The target was a histidine kinase from Bacteroidota, or possibly one domain of it: MNKNGEIIIIEDDADDQFILEEAFEVLGYSNARRYFPDGEVALEYLHSTDKLPFLILSDINLPRLSGFELREKLNNDAELKLKCIPYLYFTTALNHKVVIDAYSTSAQGFFVKPNNFDELRDTLRVIMDYWTKCAAPNNF

The starting nanobody, numbered sequentially along its chain, was: QVQLVESGGGLVQPGRSLRLSCAASGYTDGFYLMAWYRQAPGKQRELVASILKSGRSRYADSVKGRFTISRDNGKNTVYLQMNSLKPEDTAVYYCNVKMGGYWGQGTQVTVSS

Predicted structure:
């Protein structure tokens, strides 16, 4: 199982990165966290790395390449598609159309950023526990 | 409701110091990440410093070594000690609680000879 793989986080706000890292530290997961401020830098890393990430958490509203556009590029890339990395949205905006659009493009999860730390920690625990126990292609 | 009240701004000469305070009150889950932002005329609001409930902190490059953020968790108050002030530090300084998106009214800091 690749349960110790990197957690890829695409988030352009430095304070959001700061509090996400604190939440992972409090939870005590050993997975390394790798933060990217935009989707193009993240895509370049995914092409060049020989590591298999555990999962991707992506904001939707990102500079240069949106979270939706990044997901589309991953789905259309034959090499990266075969890595079967879980792709989850983690974003501030929630409306019915955005959720429908996310799942219509095969999102493996859509989560709204909580407005308090306890809920943030609990949400990340649920994500990590689900994918750790999940029989996913990248988690054998 | 969350209320953020800044104080400590003023007019000072270059090279001098000021200490800003922000008292937070109201219902919340502990004010986990508190920050200072500033906005100079005609510019976008920018992060100055932020501090977690644990005391871990971050600084903008432009203020590192001159400014210190601190907090008193018992009072839900965040402080910004601003040393070696420069004319470039002139701005309205805003207190922020990141989770929840709460902002204070701002306090003016003017650094001028």

All structures and binding effects described here were predicted by computation, not measured in the laboratory.

The first variant combined R56K in CDR2 with K98L in CDR3, and it ranked lower than the starting design, which remained the reference. R56 had rested against the target's F18 and formed a salt bridge with its E22, while K98 had paired with the target's D13 and D16. The variant could not be placed reliably on the target. Removing a positive charge beside two aspartates was a plausible cost, but the two mutations could not be judged separately.

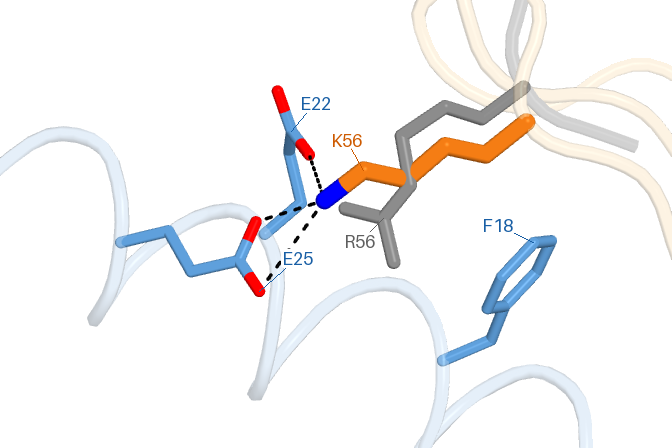
R56K is shown near the target's F18, E22 and E25, with the old side chain in gray, the new one in orange and target residues in blue. Only one of the repeated predictions is pictured each time, with dashes for its possible hydrogen bonds; the text goes by what most predictions agree on, which may be fewer bonds.

S57T, in CDR2, left the ranking essentially unchanged and was not kept. Serine and threonine both just grazed the target's F18, so the extra methyl group apparently had little to engage.

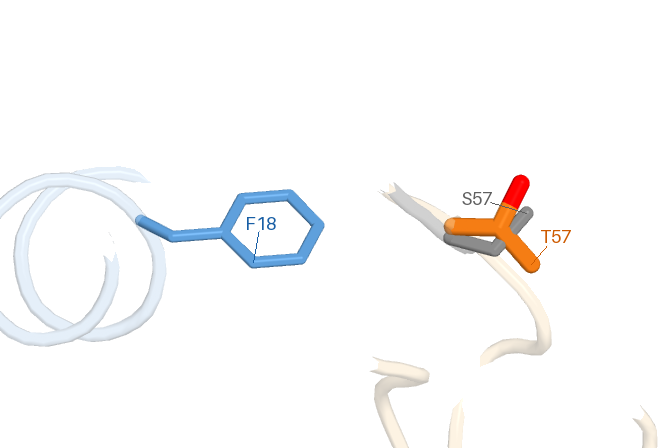
S57T is shown beside the target's F18.

Y32L, in CDR1, was expected to hurt binding and was dropped. The tyrosine had lain against the target's E22 and F117 and hydrogen-bonded to E22. Leucine has neither the ring nor the hydroxyl, but with no dependable model of the complex, the cause remained uncertain.

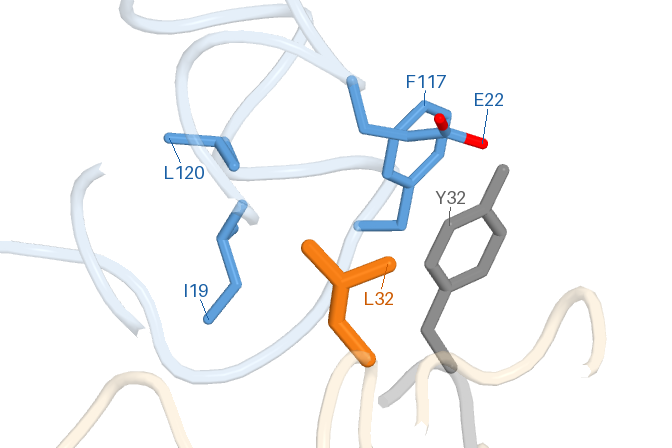
Y32L is shown with the target's I19, E22, F117 and L120.

With Y32N, the ranking was about the same and the reference stayed. Asparagine kept the contact with the target's F117 but gave up E22. Meanwhile, the binder's S54 hydrogen-bonded to E22, its L52 reached the target's I19, and its G30 made a backbone-to-backbone hydrogen bond with F117. The binder's D29 also no longer sat near the target's like-charged D118. These adjustments may have offset the loss of the tyrosine.

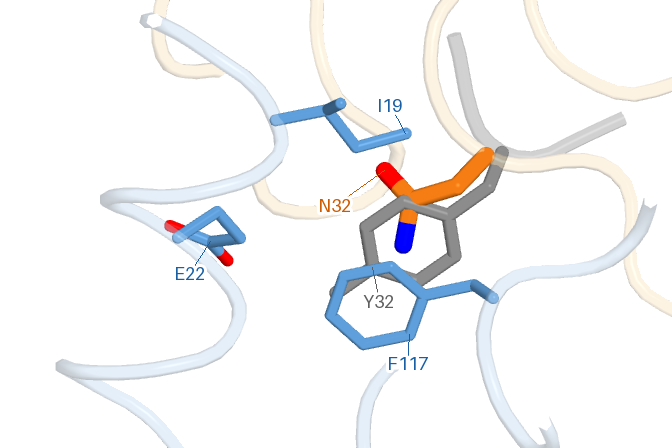
Y32N is shown with the target's I19, E22 and F117.

R56Y made the modelled interaction much weaker and was discarded, with no trustworthy binding position emerging. Arginine had offered both a flat surface for the target's F18 and a charge for its E22. Tyrosine could supply only the first, which suggested that the salt bridge mattered.

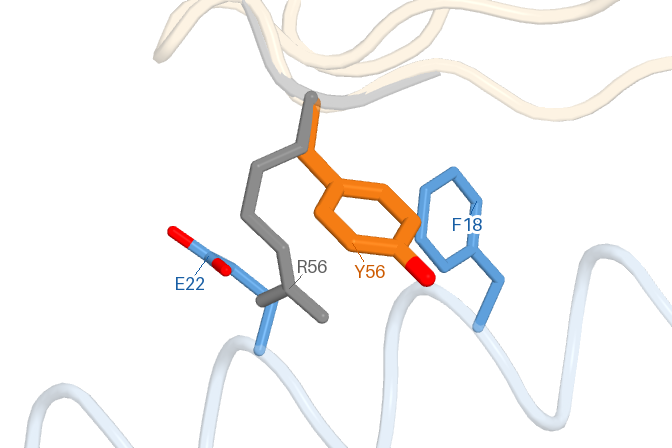
R56Y is shown near the target's F18 and E22, with the variant laid onto the earlier design's pose.

The pairing of G30T in CDR1 with S57T ranked higher and became the reference. G30 had made no consistent contact, whereas T30 brushed the target's N115, and position 57 still only grazed the target's F18. The binder's D29 was no longer close to the target's D118, and its R58 lost contact with the target's A14. Since S57T alone had been neutral, G30T was the likelier contributor, perhaps by reshaping the loop and easing charge repulsion, though it was never tried alone.

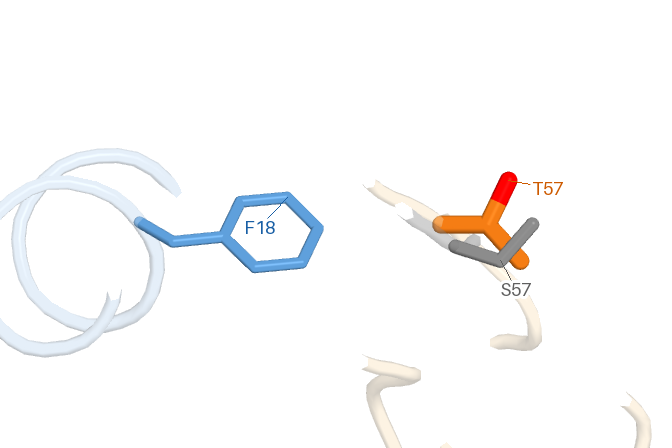
S57T, one of this variant's two mutations, is shown beside the target's F18.

L52Y, in CDR2, ranked far lower and was not retained. Leucine had fitted against F18 and E22 on a target helix, and the tyrosine variant yielded no reliable arrangement. The larger, more rigid ring may have been hard to accommodate there.

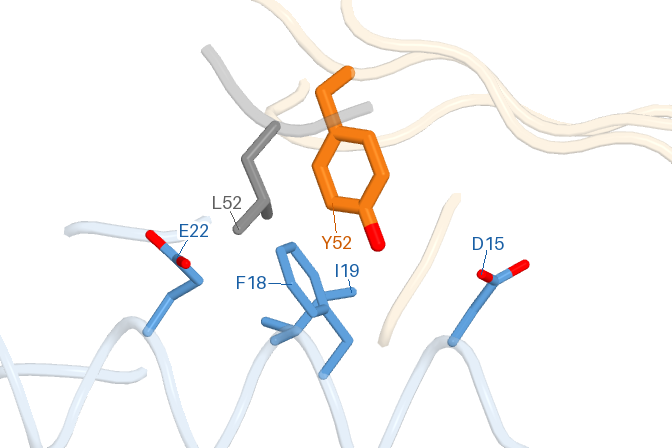
L52Y is shown with the target's D15, F18, I19 and E22.

Together, L33Y in CDR1 and M99H in CDR3 weakened the modelled interaction, so neither was kept. L33 had touched the target's D15, F18 and I19; tyrosine lost F18 but added a hydrogen bond to D15. The binder's R58 gained a salt bridge to D15 and regained A14, while the framework residue Y37 lost its hydrogen bond to D15. M99 had reached across the target's I19, N115, N116, F117 and L120, whereas histidine merely skimmed N115. Losing that broad, largely hydrophobic contact may have outweighed the new polar ones, although neither mutation was isolated.

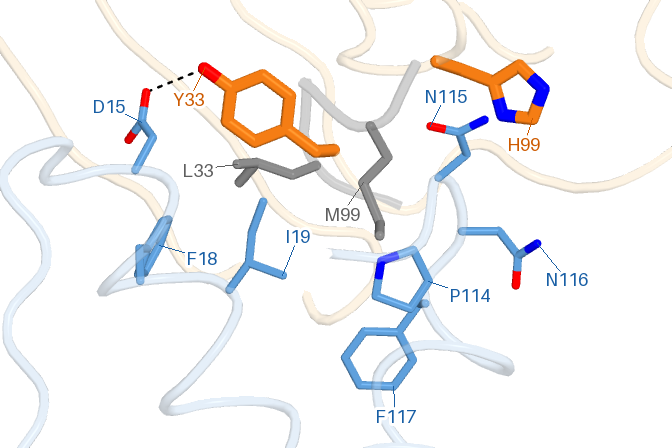
M99H and L33Y are shown with the target's D15, F18, I19 and residues P114 to F117.

Y32I with S54Y in CDR2 made no appreciable difference to the ranking, and the reference stood. Both positions gave up hydrogen bonds to the target's E22. Instead, I32 lay against the target's I19 and F117, and Y54 also met F117. The binder's M99 lost its own contact with F117, and its K98 lost contact with D15. This looked like a roughly even trade of polar contacts for hydrophobic ones.

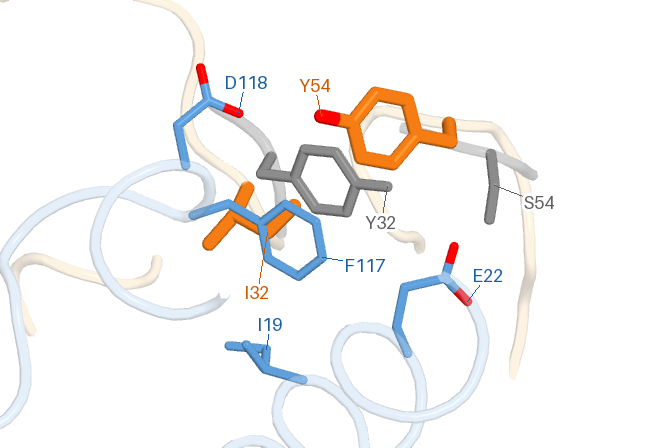
Y32I and S54Y are shown with the target's I19, E22, F117 and D118.

G100P, in CDR3, was expected to help binding, and this variant became the reference. Glycine and proline each made only marginal contact with the target's N115, so contacts did not explain the gain. Proline restricts the backbone and may have steadied the neighboring K98 and M99 in their binding arrangement.

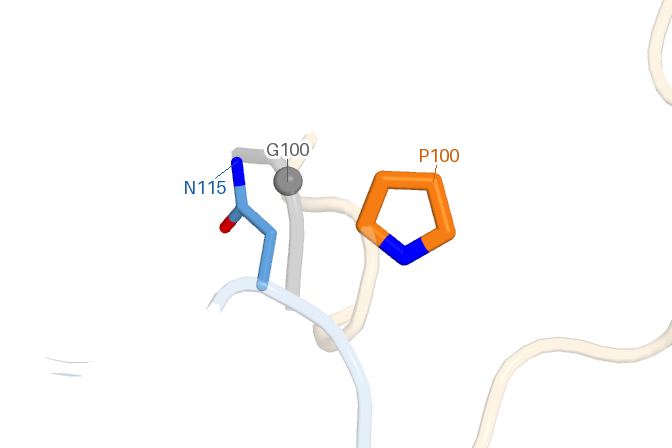
G100P is shown beside the target's N115.

Combining Y32H with S50K in CDR2 lowered the ranking sharply, and both were dropped. Histidine kept the target's F117 and exchanged E22 for I19, while the binder's S54 hydrogen-bonded to E22. At position 50, a hydrogen bond to the target's D15 became a salt bridge, and contact with F18 persisted. However, the framework residue L47 lost its contact with D15. The long lysine may have crowded this spot despite its complementary charge, but the histidine could also have been responsible.

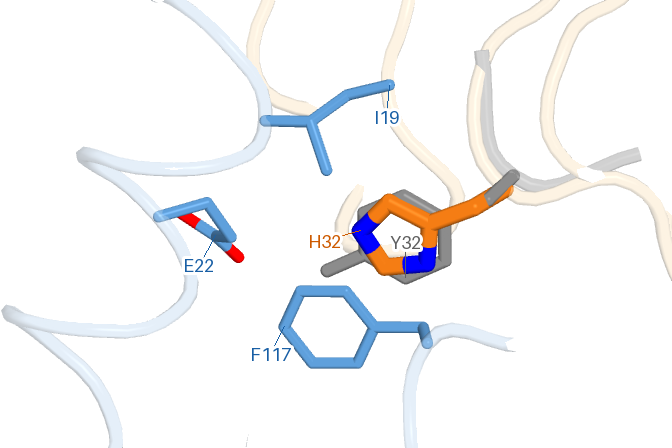
Y32H is shown with the target's I19, E22 and F117.

For L33K, the modelled interaction was far weaker, and the mutation was set aside. Leucine had sat against the target's D15 and I19, and the lysine variant found no convincing position on the target. Even with an aspartate nearby, this site seemed to prefer a compact nonpolar side chain, consistent with the earlier variant carrying L33Y.

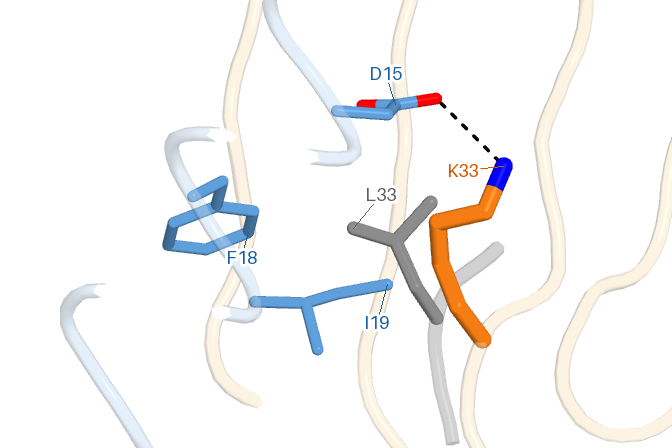
L33K is shown with the target's D15, F18 and I19.

Y32D and L52M together ranked much lower, leaving the reference in place. D32 lost the target's E22 but still touched F117 and hydrogen-bonded to its backbone. M52 kept the leucine's contacts with the target's F18 and E22 and extended to I19 and F117. A negative charge near E22 could have been costly, as could the more flexible methionine. Either way, wider contact did not translate into stronger predicted binding.

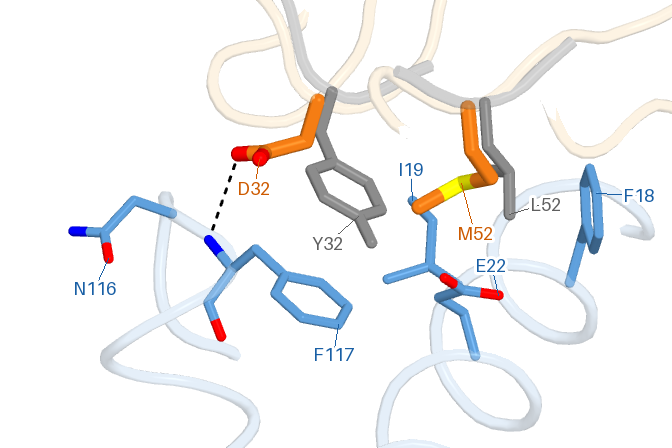
L52M and Y32D are shown with the target's F18, I19, E22, N116 and F117.

P100N was expected to hurt binding considerably, so proline stayed. Like proline, asparagine only brushed the target's N115. Contacts again offered no explanation, and the result fitted the idea that this position acted through the shape of CDR3.

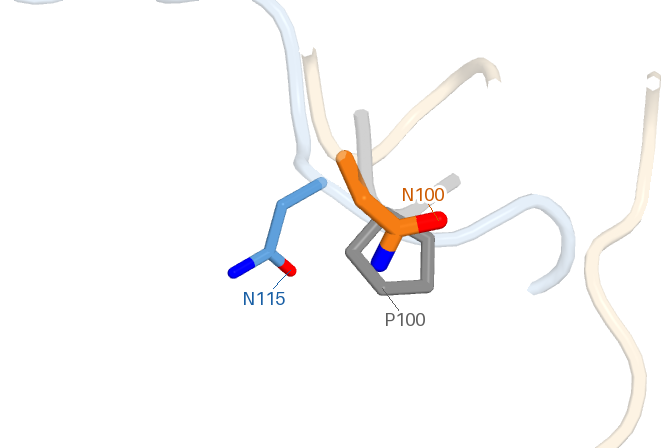
P100N is shown beside the target's N115.

With S50T, the ranking held about level, and the mutation was not adopted. Threonine preserved the hydrogen bond to the target's D15 and the contact with F18, while fitting more closely against D15. The binder's Y32 and S54 also gained hydrogen bonds to the target's E22, without evident benefit. Either small hydroxyl side chain appeared to suit position 50.

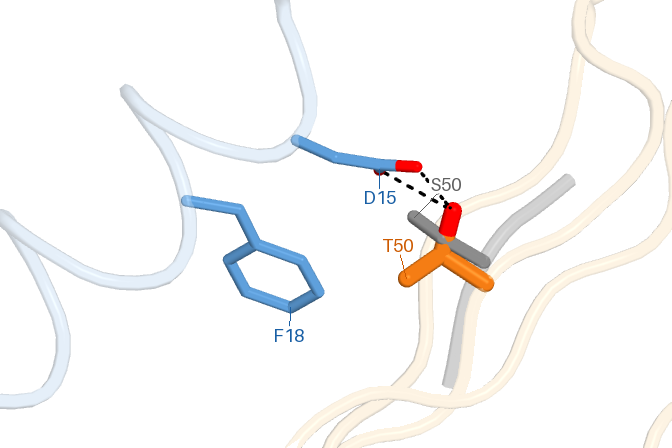
S50T is shown with the target's D15 and F18.

S54R ranked alongside the reference and did not replace it. Serine had lightly touched the target's E22, and arginine only skimmed E22 and V26, forming no salt bridge, although the binder's Y32 gained a hydrogen bond to E22. A positive charge at the rim apparently added little without a close partner.

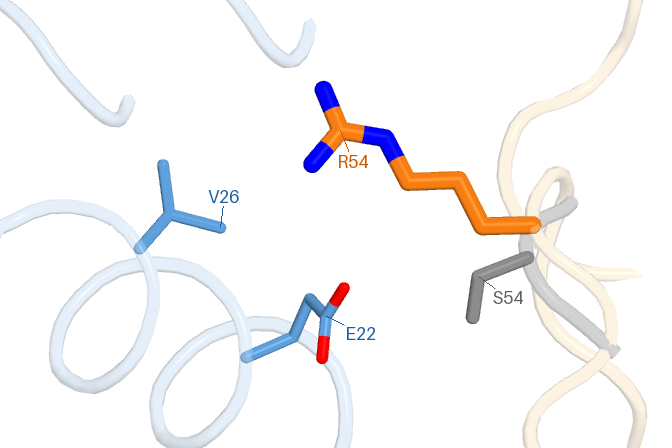
S54R is shown with the target's E22 and V26.

The best design carried G30T, S57T and G100P and ranked far higher than the start, with moderate confidence in its predicted interface. Its sequence was: QVQLVESGGGLVQPGRSLRLSCAASGYTDTFYLMAWYRQAPGKQRELVASILKSGRTRYADSVKGRFTISRDNGKNTVYLQMNSLKPEDTAVYYCNVKMPGYWGQGTQVTVSS

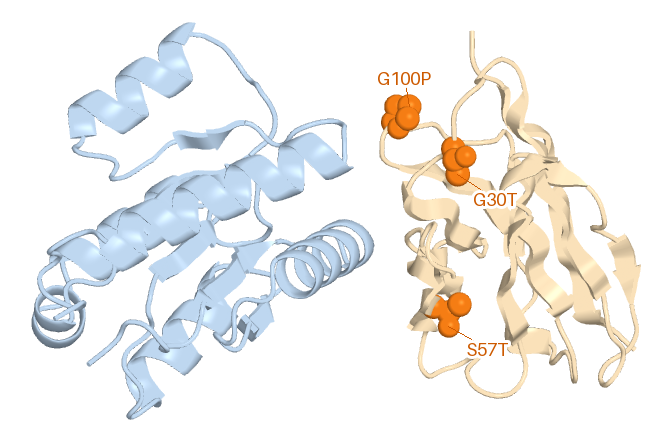
The final complex is shown with the target in pale blue, the binder in pale orange and the side chains that differ from the start as orange spheres.

Overall, the predictions favored a binder that covered the target's hydrophobic F18, I19 and F117 while satisfying the acidic residues around them. On the binder, that meant leucines at 33 and 52 and a long nonpolar side chain at 99, where methionine reached the target's I19 and L120 and its loop from N115 to F117. Positive charge belonged at K98, facing the target's D13 and D16, and at R56, which lay against F18 and paired with E22 and E25. The target's D15 was served by a small hydroxyl side chain at binder position 50, together with the framework residues Y37 and L47.

Away from the main contacts, the predictions favored proline at binder position 100 and probably threonine at 30, likely for their effects on loop shape. Positions 54 and 57 were tolerant, while 32 accepted some replacements but followed no simple rule. The clearest things to avoid were lysine at 33, tyrosine at 52 or 56, and asparagine at 100. Lysine at 50, histidine at 99 and aspartate at 32 were also suspect, though each appeared only alongside another mutation.